Side-chain replacements in a nanobody against UbiE

The target is UbiE, a C-methylase of ubiquinone and menaquinone biosynthesis from Pseudomonadota. The site comprises one face of a helix, a neighbouring strand and nearby loops.

Target sequence: MLDLGSGVGTSIPWVKRYLPNAQLTCADVSERSLEVAQSRFPDSSRFVHFDGHTLPFEQGEFNLAYAMCVFHHIDHAEHVHLLGELKRVVGPRGTVVIFEHNPLNPLTVRAVNTCEFDVNAKLITARNMKRACLDAGFSDVVVRFRIFFPHMLAKLRPLEKYLSHVPLGAQYAVYASAA

Starting nanobody: QVQLVESGGGLVQPGGSLRLSCAASGSDFSKKRMGWYRQAPGKQRELVAHIGRFGVTIYADSVKGRFTISRDNAKNTVYLQMNSLKPEDTAVYYCNERDGSDYNVRNVLNDPDSSWGQGTQVTVSS

Computed backbone of the complex, before any changes:
């Protein structure tokens, strides 16, 4: 499976815990982040640098690719091309999952707007992300909204499965496949 | 054309120290990932230490706390300071320079983006 925009390898402990037999490849544009990730996890993942435009993988190399909070740092004009690269590397039977902040949630917008370290984030609606996936040639695109309840109400989070189609969660996931 | 020239190997007693040097030419050294690998007779070449472009280091478990990799970009040279040497450290030590997109440091023997030096012998024996 492919982790696009893997950074310093933040997802690696979770993948090893929940999917211990999965072969994880981490791709990022930041050489510094890849050096740190390789140092932290020298045996558990493959780490690959790419230019932000072309993934250095063959068609169908992966069954699953995901990107966590990556696309809001990318020029919106480049989204369709990068999603096309993701489609190519997972092949016709593979799945792509995009996780992003939901700009329709007022608490999310307030948190991003007050974050001093998030100066270049441009939030993307789930509708526009879904459209970008369709424009990239995916035919089966499903949106799920998540994290409706803040930490003080976290005991209500089991109810979120009944709210996954309501567009007010703090985050969303787009599941894209060719069929 | 990249050329890597190792030096500083030799015969040393257990508990002794050596400093290996690798002079690089024919490349933009400051942008390269550098490493030391070793191969004992009858064994596969294995990672000893790696240092990235931004100075992040990786060590094999067997050498942690005893060996230190460093780089001097002004001299196009990478170093391996080897302290508290043991007989099991006896091997030919190879300098490695990596170019390309794959950051894997363990399975580099057949990597077309790797360049290797000729090797320098280190022997730890009484």
């Amino acid at each position: 499976m492919l982790d696009l925009g893997s950074g310093v390898g933040t997802s690696i402990p979770w993948v090893k815990r929940y999917l211990p037999n999965a072969q994880l490849t981490c791709a990022d544009v930041s050489e510094r982040s890849l050096e740190v990730a390789q140092s932290r996890f020298p045996d558990s993942s493959r780490f690959v640098h790419f230019d932000g435009h072309t993934l250095p993988f063959e068609q169908g190399e992966f069954n699953l690719a995901y990107a966590m909070c990556v696309f809001h740092h990318i020029d919106h004009a480049e989204h369709v091309h990068l999603l096309g690269e993701l489609k190519r590397v997972v092949g016709p039977r593979g799945t792509v999952v995009i996780f992003e902040h939901n700009p329709l949630n007022p608490l999310t917008v307030r948190a991003v707007n007050t974050c001093e370290f998030d100066v270049n984030a441009k939030l993307i609606t789930a509708r526009n992300m879904k459209r970008a996936c369709l424009d990239a040639g995916f035919s089966d695109v499903v949106v799920r909204f998540r994290i409706f309840f803040p930490h003080m109400l976290a005991k209500l989070r089991p109810l979120e499965k009944y709210l996954s189609h309501v567009p007010l969660g703090a985050q969303y996931a787009v599941y894209a496949s060719a069929a | 054309q990249v050329q890597l020239v190792e030096s500083g190997g030799g015969l040393v007693q257990p508990g002794g120290s050596l400093r290996l040097s690798c002079a690089a030419s024919g490349s933009d050294f400051s942008k390269k990932r550098m490493g030391w690998y070793r191969q004992a007779p009858g064994k596969q070449r294995e990672l000893v230490a790696h240092i990235g472009r931004f100075g992040v280091t990786i060590y094999a478990d067997s050498v942690k706390g005893r060996f230190t990799i460093s780089r001097d970009n002004a001299k196009n040279t990478v170093y391996l300071q080897m302290n508290s040497l043991k007989p099991e450290d006896t091997a030919v030590y190879y300098c490695n320079e990596r170019d390309g997109s794959d950051y894997n440091v363990r399975n580099v023997l057949n990597d077309p983006d790797s360049s290797w030096g000729q090797g320098t012998q280190v022997t730890v024996s009484s």

All structures and binding effects here are computed, not measured. Residues are numbered sequentially along each chain, without an antibody numbering scheme.

The nanobody's CDR2 lies against the target helix, from Glu31 to Ser39, while CDR3 pairs its backbone with the target strand at Phe47 and His49. Each variant is built on and compared with the current lead, initially the starting nanobody. Replaced residues always belong to the nanobody.

1. Ile58→Asn + Ser101→Glu + Asp102→Tyr. In CDR2, Ile58 rests on the target's Gln38 and Ser39; in CDR3, Ser101 shares a backbone hydrogen bond with target His49, and Asp102 forms a salt bridge with target Arg46. Predicted affinity falls. Glu101 adds contact with the target's Val48 and Pro56, but Asn58 only grazes the helix and Tyr102 meets Arg46 without pairing charges. These losses may outweigh the gains.

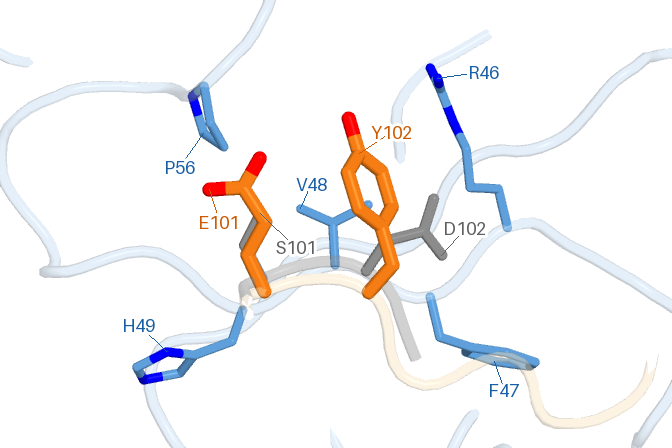
Ser101→Glu + Asp102→Tyr near target Arg46, Val48 and His49, with old side chains gray, new ones orange and target residues blue. Here and below, any dashes link polar atoms that lie close in one sampled model; the text follows the consensus of the predictions, so the two can differ.

2. Phe54→Glu + Tyr103→Val + Val105→Tyr. On the target, Phe54 covers Glu31, Arg32 and Glu35, Tyr103 lies against Leu34, Glu35, Phe47 and His49, and Val105 brushes Gln38. This is a far poorer predicted binder, with no reliable bound arrangement. Removing two rings and placing a negative charge beside two glutamates could each contribute.

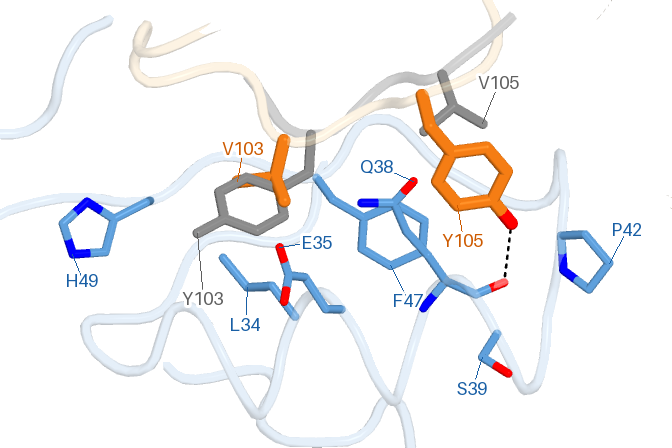
Tyr103→Val + Val105→Tyr near target Leu34, Gln38 and Phe47.

3. Ser101→Phe + Val105→Phe + Arg106→Val. Ser101 bonds to the target strand, Val105 skims the helix, and Arg106 forms a salt bridge with target Asp43. Predicted affinity falls sharply, and the nanobody's placement becomes uncertain. Valine cannot pair with the aspartate, although the new rings may also be responsible.

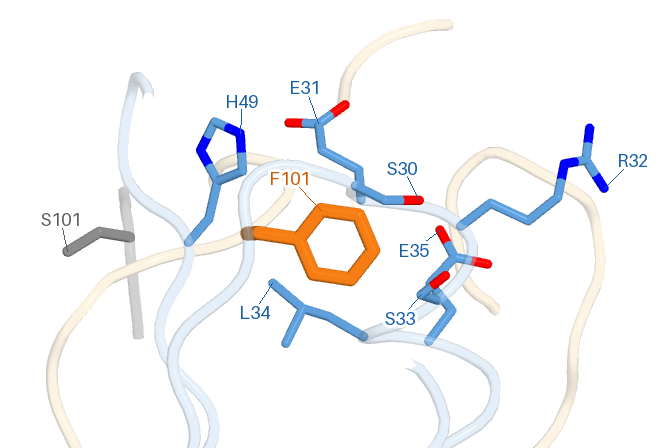
Ser101→Phe overlaid on the earlier design's pose, near target Glu31, Leu34 and His49.

4. Ser101→Asn + Asn104→Ala + Val105→His. Ser101 has its backbone bond to target His49, while Asn104 and Val105 sit at the fringe of target Gln38. The combination is predicted to be strongly deleterious. Asn101 keeps the backbone bond and His105 gains a hydrogen bond to Gln38, though nanobody Arg106 loses its packing against target Asp43. These contacts do not explain so large a drop.

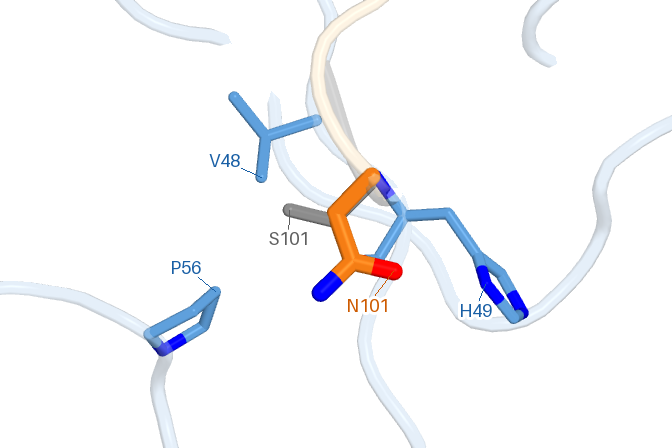
Ser101→Asn beside target Val48, His49 and Pro56.

5. Phe54→Leu. The ring spans the target's Glu31, Arg32 and Glu35, and the residue's backbone hydrogen-bonds to Glu35. Predicted affinity falls steeply. Leucine retains only the Arg32 contact, and nanobody Asp102 loses its salt bridge. A broad, flat ring probably covers these long side chains better than a branched aliphatic group can.

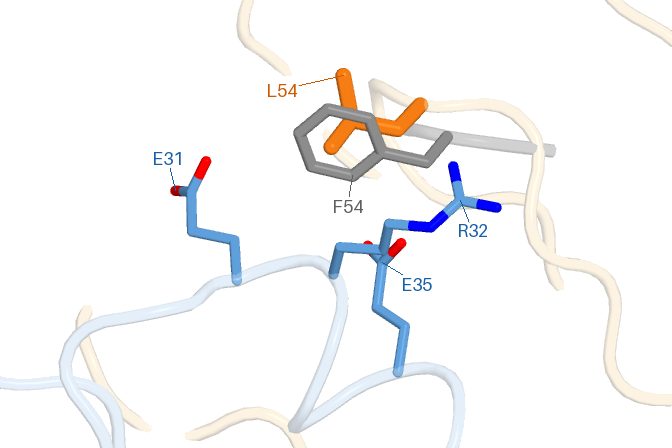
Phe54→Leu against target Glu31, Arg32 and Glu35.

6. Ile58→Phe. Isoleucine contacts the target's Gln38 and Ser39 at the end of the helix. Predicted affinity rises, and this variant becomes the current lead. Phe58 rests on Ser39 and reaches target Pro42, plausibly because a proline ring makes a good partner for an aromatic face. CDR3 also adjusts: Asn104 hydrogen-bonds to the backbone of target Ser45 and Phe47, Val105 settles against Gln38, and Asp102 gives up its salt bridge.

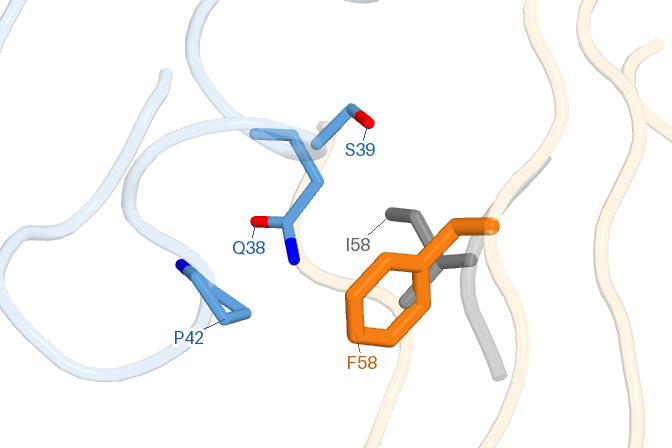
Ile58→Phe near target Gln38, Ser39 and Pro42.

7. Gly52→Asn. This CDR2 glycine has only marginal contact with target Glu35. The variant is a much poorer predicted binder, and no dependable complex emerges. There may be no room for a side chain, or the loop may need glycine's backbone freedom.

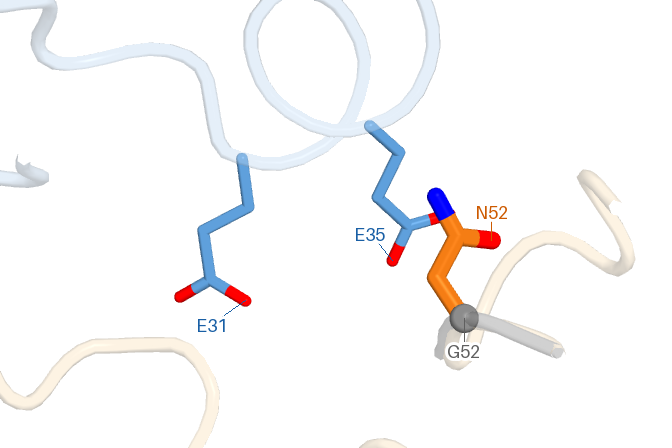
Gly52→Asn superimposed on the earlier design's pose, near target Glu31 and Glu35.

8. Gly52→Arg + Phe58→Ile + Tyr103→Ala. Gly52 lies near target Glu35, and Phe58 covers target Ser39 and Pro42. In the current lead, Tyr103 hydrogen-bonds to target Glu31 as well as bridging helix and strand. Predicted affinity falls heavily, leaving the binding mode unresolved. The variant removes two rings and the glycine, so the cause cannot be singled out.

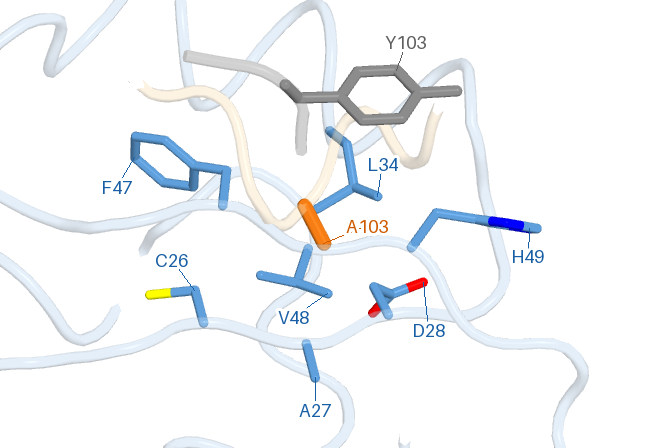
Tyr103→Ala placed on the earlier design's pose, near target Leu34, Phe47 and His49.

9. Gly52→Arg. The glycine bordering target Glu35 is now the only residue replaced. The change is predicted to be strongly deleterious, with no trustworthy docking. Although arginine could in principle pair with the glutamate, it fares as asparagine does, suggesting that space or loop shape matters more than charge.

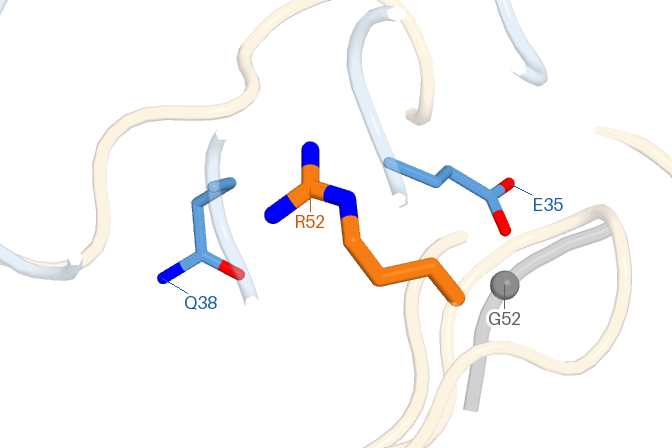
Gly52→Arg near target Glu35 and Gln38.

10. Gly52→Arg + Val56→Asn + Val105→His. Beside Gly52, Val56 rests on the target's Glu35 and Val36, while Val105 contacts target Gln38. The result is a far poorer predicted binder without a settled position. Arg52 alone does as much, so little can be learned about the valines.

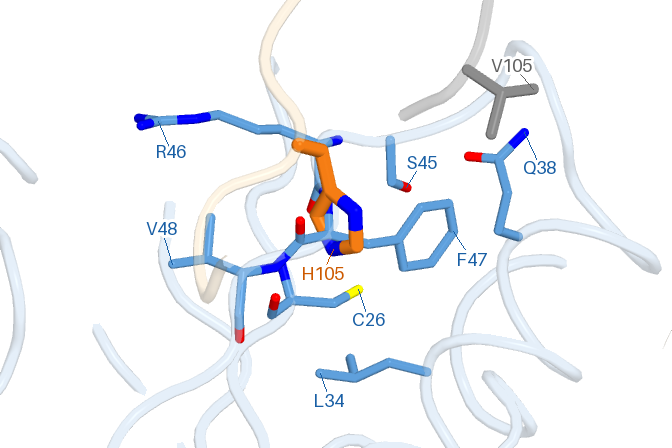
Val105→His overlaid on the earlier design's pose, near target Gln38, Arg46 and Phe47.

11. Phe54→Tyr + Gly55→Arg + Asp102→Leu. On the target, Phe54 covers Glu31, Arg32 and Glu35, Gly55 skirts Glu35, and Asp102 now only grazes Arg46 and Phe47. This is a better predicted binder and becomes the current lead. Tyr54 preserves the ring's contacts, Arg55 stays peripheral, and Leu102 packs against Arg46. Leucine may suit the arginine's hydrocarbon stem, and the added positive charge may suit the acidic helix, but neither is tested alone.

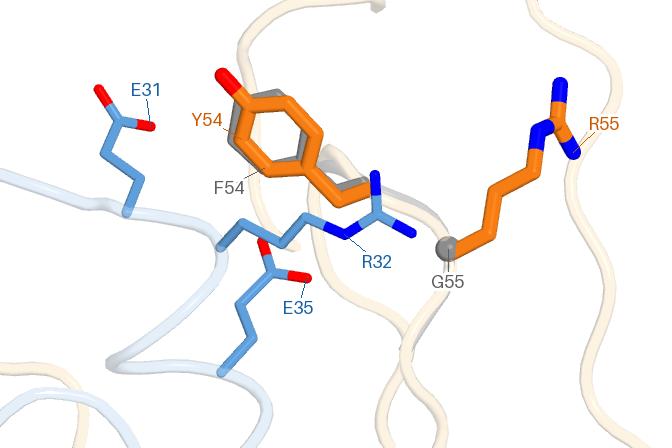
Phe54→Tyr + Gly55→Arg beside target Glu31, Arg32 and Glu35.

12. Arg33→Leu + Arg53→Tyr + Tyr103→Arg. Arg33 in CDR1 is just within reach of target Glu35, Arg53 forms a salt bridge with target Glu31, and Tyr103 bridges helix and strand. Predicted affinity falls drastically, and the complex is poorly defined. Losing either the charge pair or the central ring could account for it.

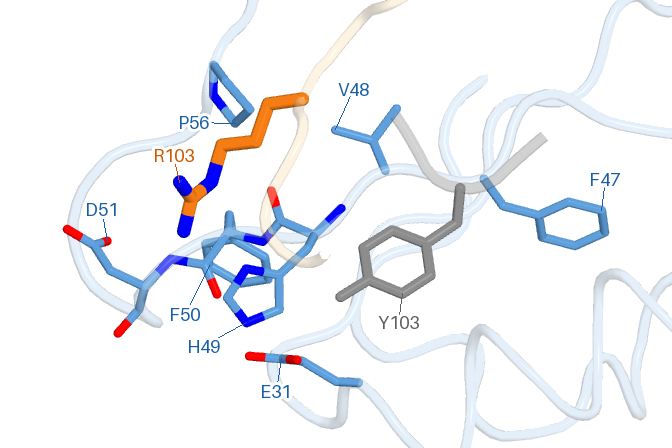
Tyr103→Arg superimposed on the earlier design's pose, near target Glu31, Phe47 and His49.

13. Gly52→Lys + Leu102→Asp + Tyr103→Trp. Gly52 borders target Glu35, Leu102 leans on target Arg46, and Tyr103 hydrogen-bonds to target Glu31. The set is predicted to be highly deleterious, yielding no credible bound structure. Given the other results at position 52, lysine is a likely cause, so tolerance for tryptophan remains unknown.

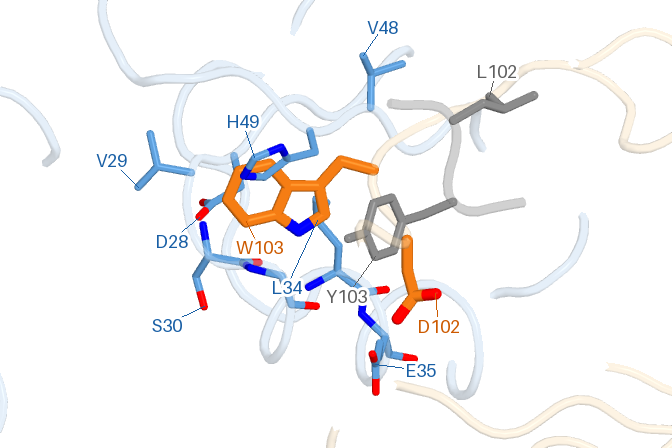
Tyr103→Trp + Leu102→Asp placed on the earlier design's pose, near target Glu31, Leu34 and His49.

14. Arg106→Tyr. The arginine both lies against target Asp43 and forms a salt bridge with it. Predicted affinity falls a long way. Tyr106 touches the target's Pro42 and Asp43, but the charge pair is gone. Extra packing apparently cannot substitute for it.

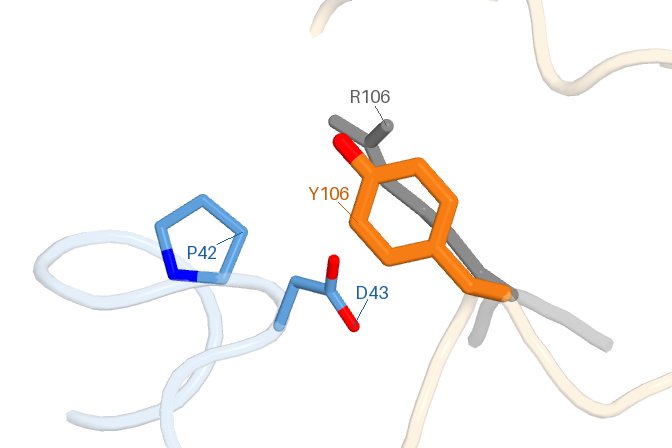
Arg106→Tyr beside target Pro42 and Asp43.

15. Gly52→Lys + Tyr103→Lys + Asn104→Ile. Gly52 adjoins the target helix, Tyr103 spans helix and strand, and Asn104 bonds to the backbone of target Ser45 and Phe47. The variant is a much poorer predicted binder with no reliable placement. Isoleucine's side chain cannot hydrogen-bond, but either lysine could equally be the cause.

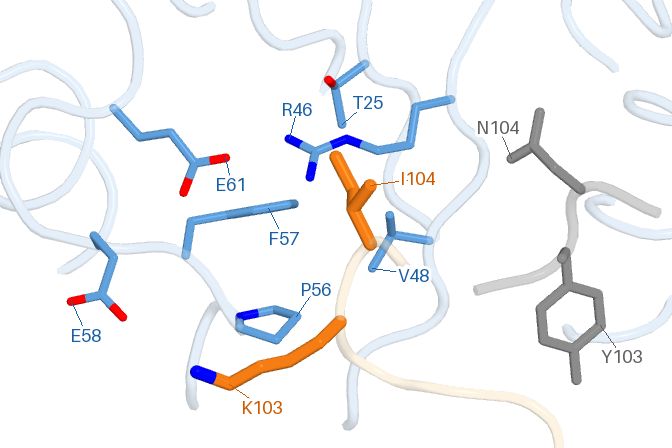
Tyr103→Lys + Asn104→Ile overlaid on the earlier design's pose, near target Arg46, Val48 and Pro56.

16. Tyr54→Phe + Asp99→Ser + Ser101→Arg. Tyr54 covers the target's Glu31, Arg32 and Glu35, Asp99 in CDR3 has no persistent target contact, and Ser101 bonds to the backbone of target His49. Predicted affinity rises, making this the current lead. Phe54 keeps the same contacts and Ser99 makes no lasting ones, while Arg101 retains the backbone bond and lies along the target's Val48, His49 and Pro56. That added surface may help, as may the more positive charge; their shares are unresolved.

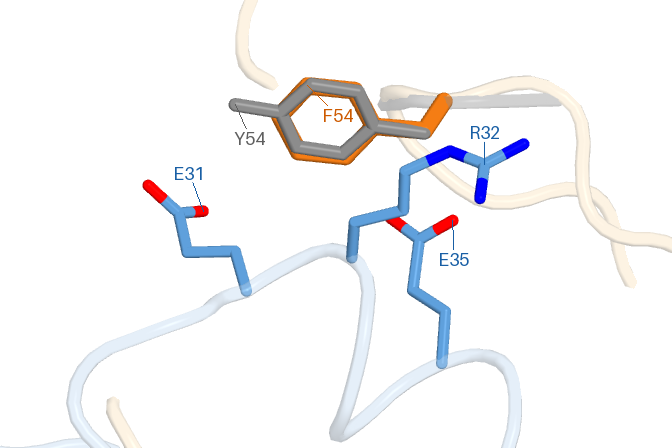
Tyr54→Phe against target Glu31, Arg32 and Glu35.

The best design overall is variant 16, which carries Gly55→Arg + Ile58→Phe + Asp99→Ser + Ser101→Arg + Asp102→Leu. It is a far better predicted binder than the starting nanobody, and its interface is modelled with confidence.

Final nanobody: QVQLVESGGGLVQPGGSLRLSCAASGSDFSKKRMGWYRQAPGKQRELVAHIGRFRVTFYADSVKGRFTISRDNAKNTVYLQMNSLKPEDTAVYYCNERSGRLYNVRNVLNDPDSSWGQGTQVTVSS

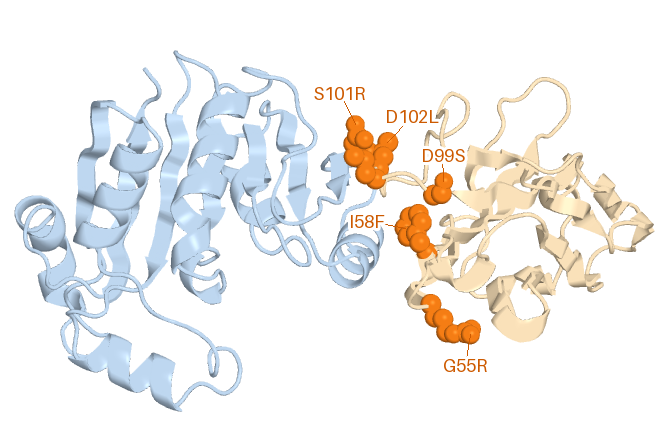
The final complex, with the target pale blue, the nanobody pale orange and side chains that differ from the start as orange spheres.

Along the target helix, the predictions favor an aromatic ring at nanobody position 54, phenylalanine at 58 reaching target Pro42, and glycine at 52. Along the strand, they favor designs with backbone pairing at 101 and 103, Tyr103 bridging to the helix, and Asn104 bonding to the target backbone. Arg101 and Leu102 add packing there. Two arginines meet target acids: Arg53 with Glu31 and Arg106 with Asp43. Support for positions 53 and 101 to 104 comes only from contacts and combined replacements.

The predictions argue against adding a side chain at 52, trading the ring at 54 for leucine, or giving up the charge at 106. The salt bridge to target Arg46, by contrast, appears dispensable.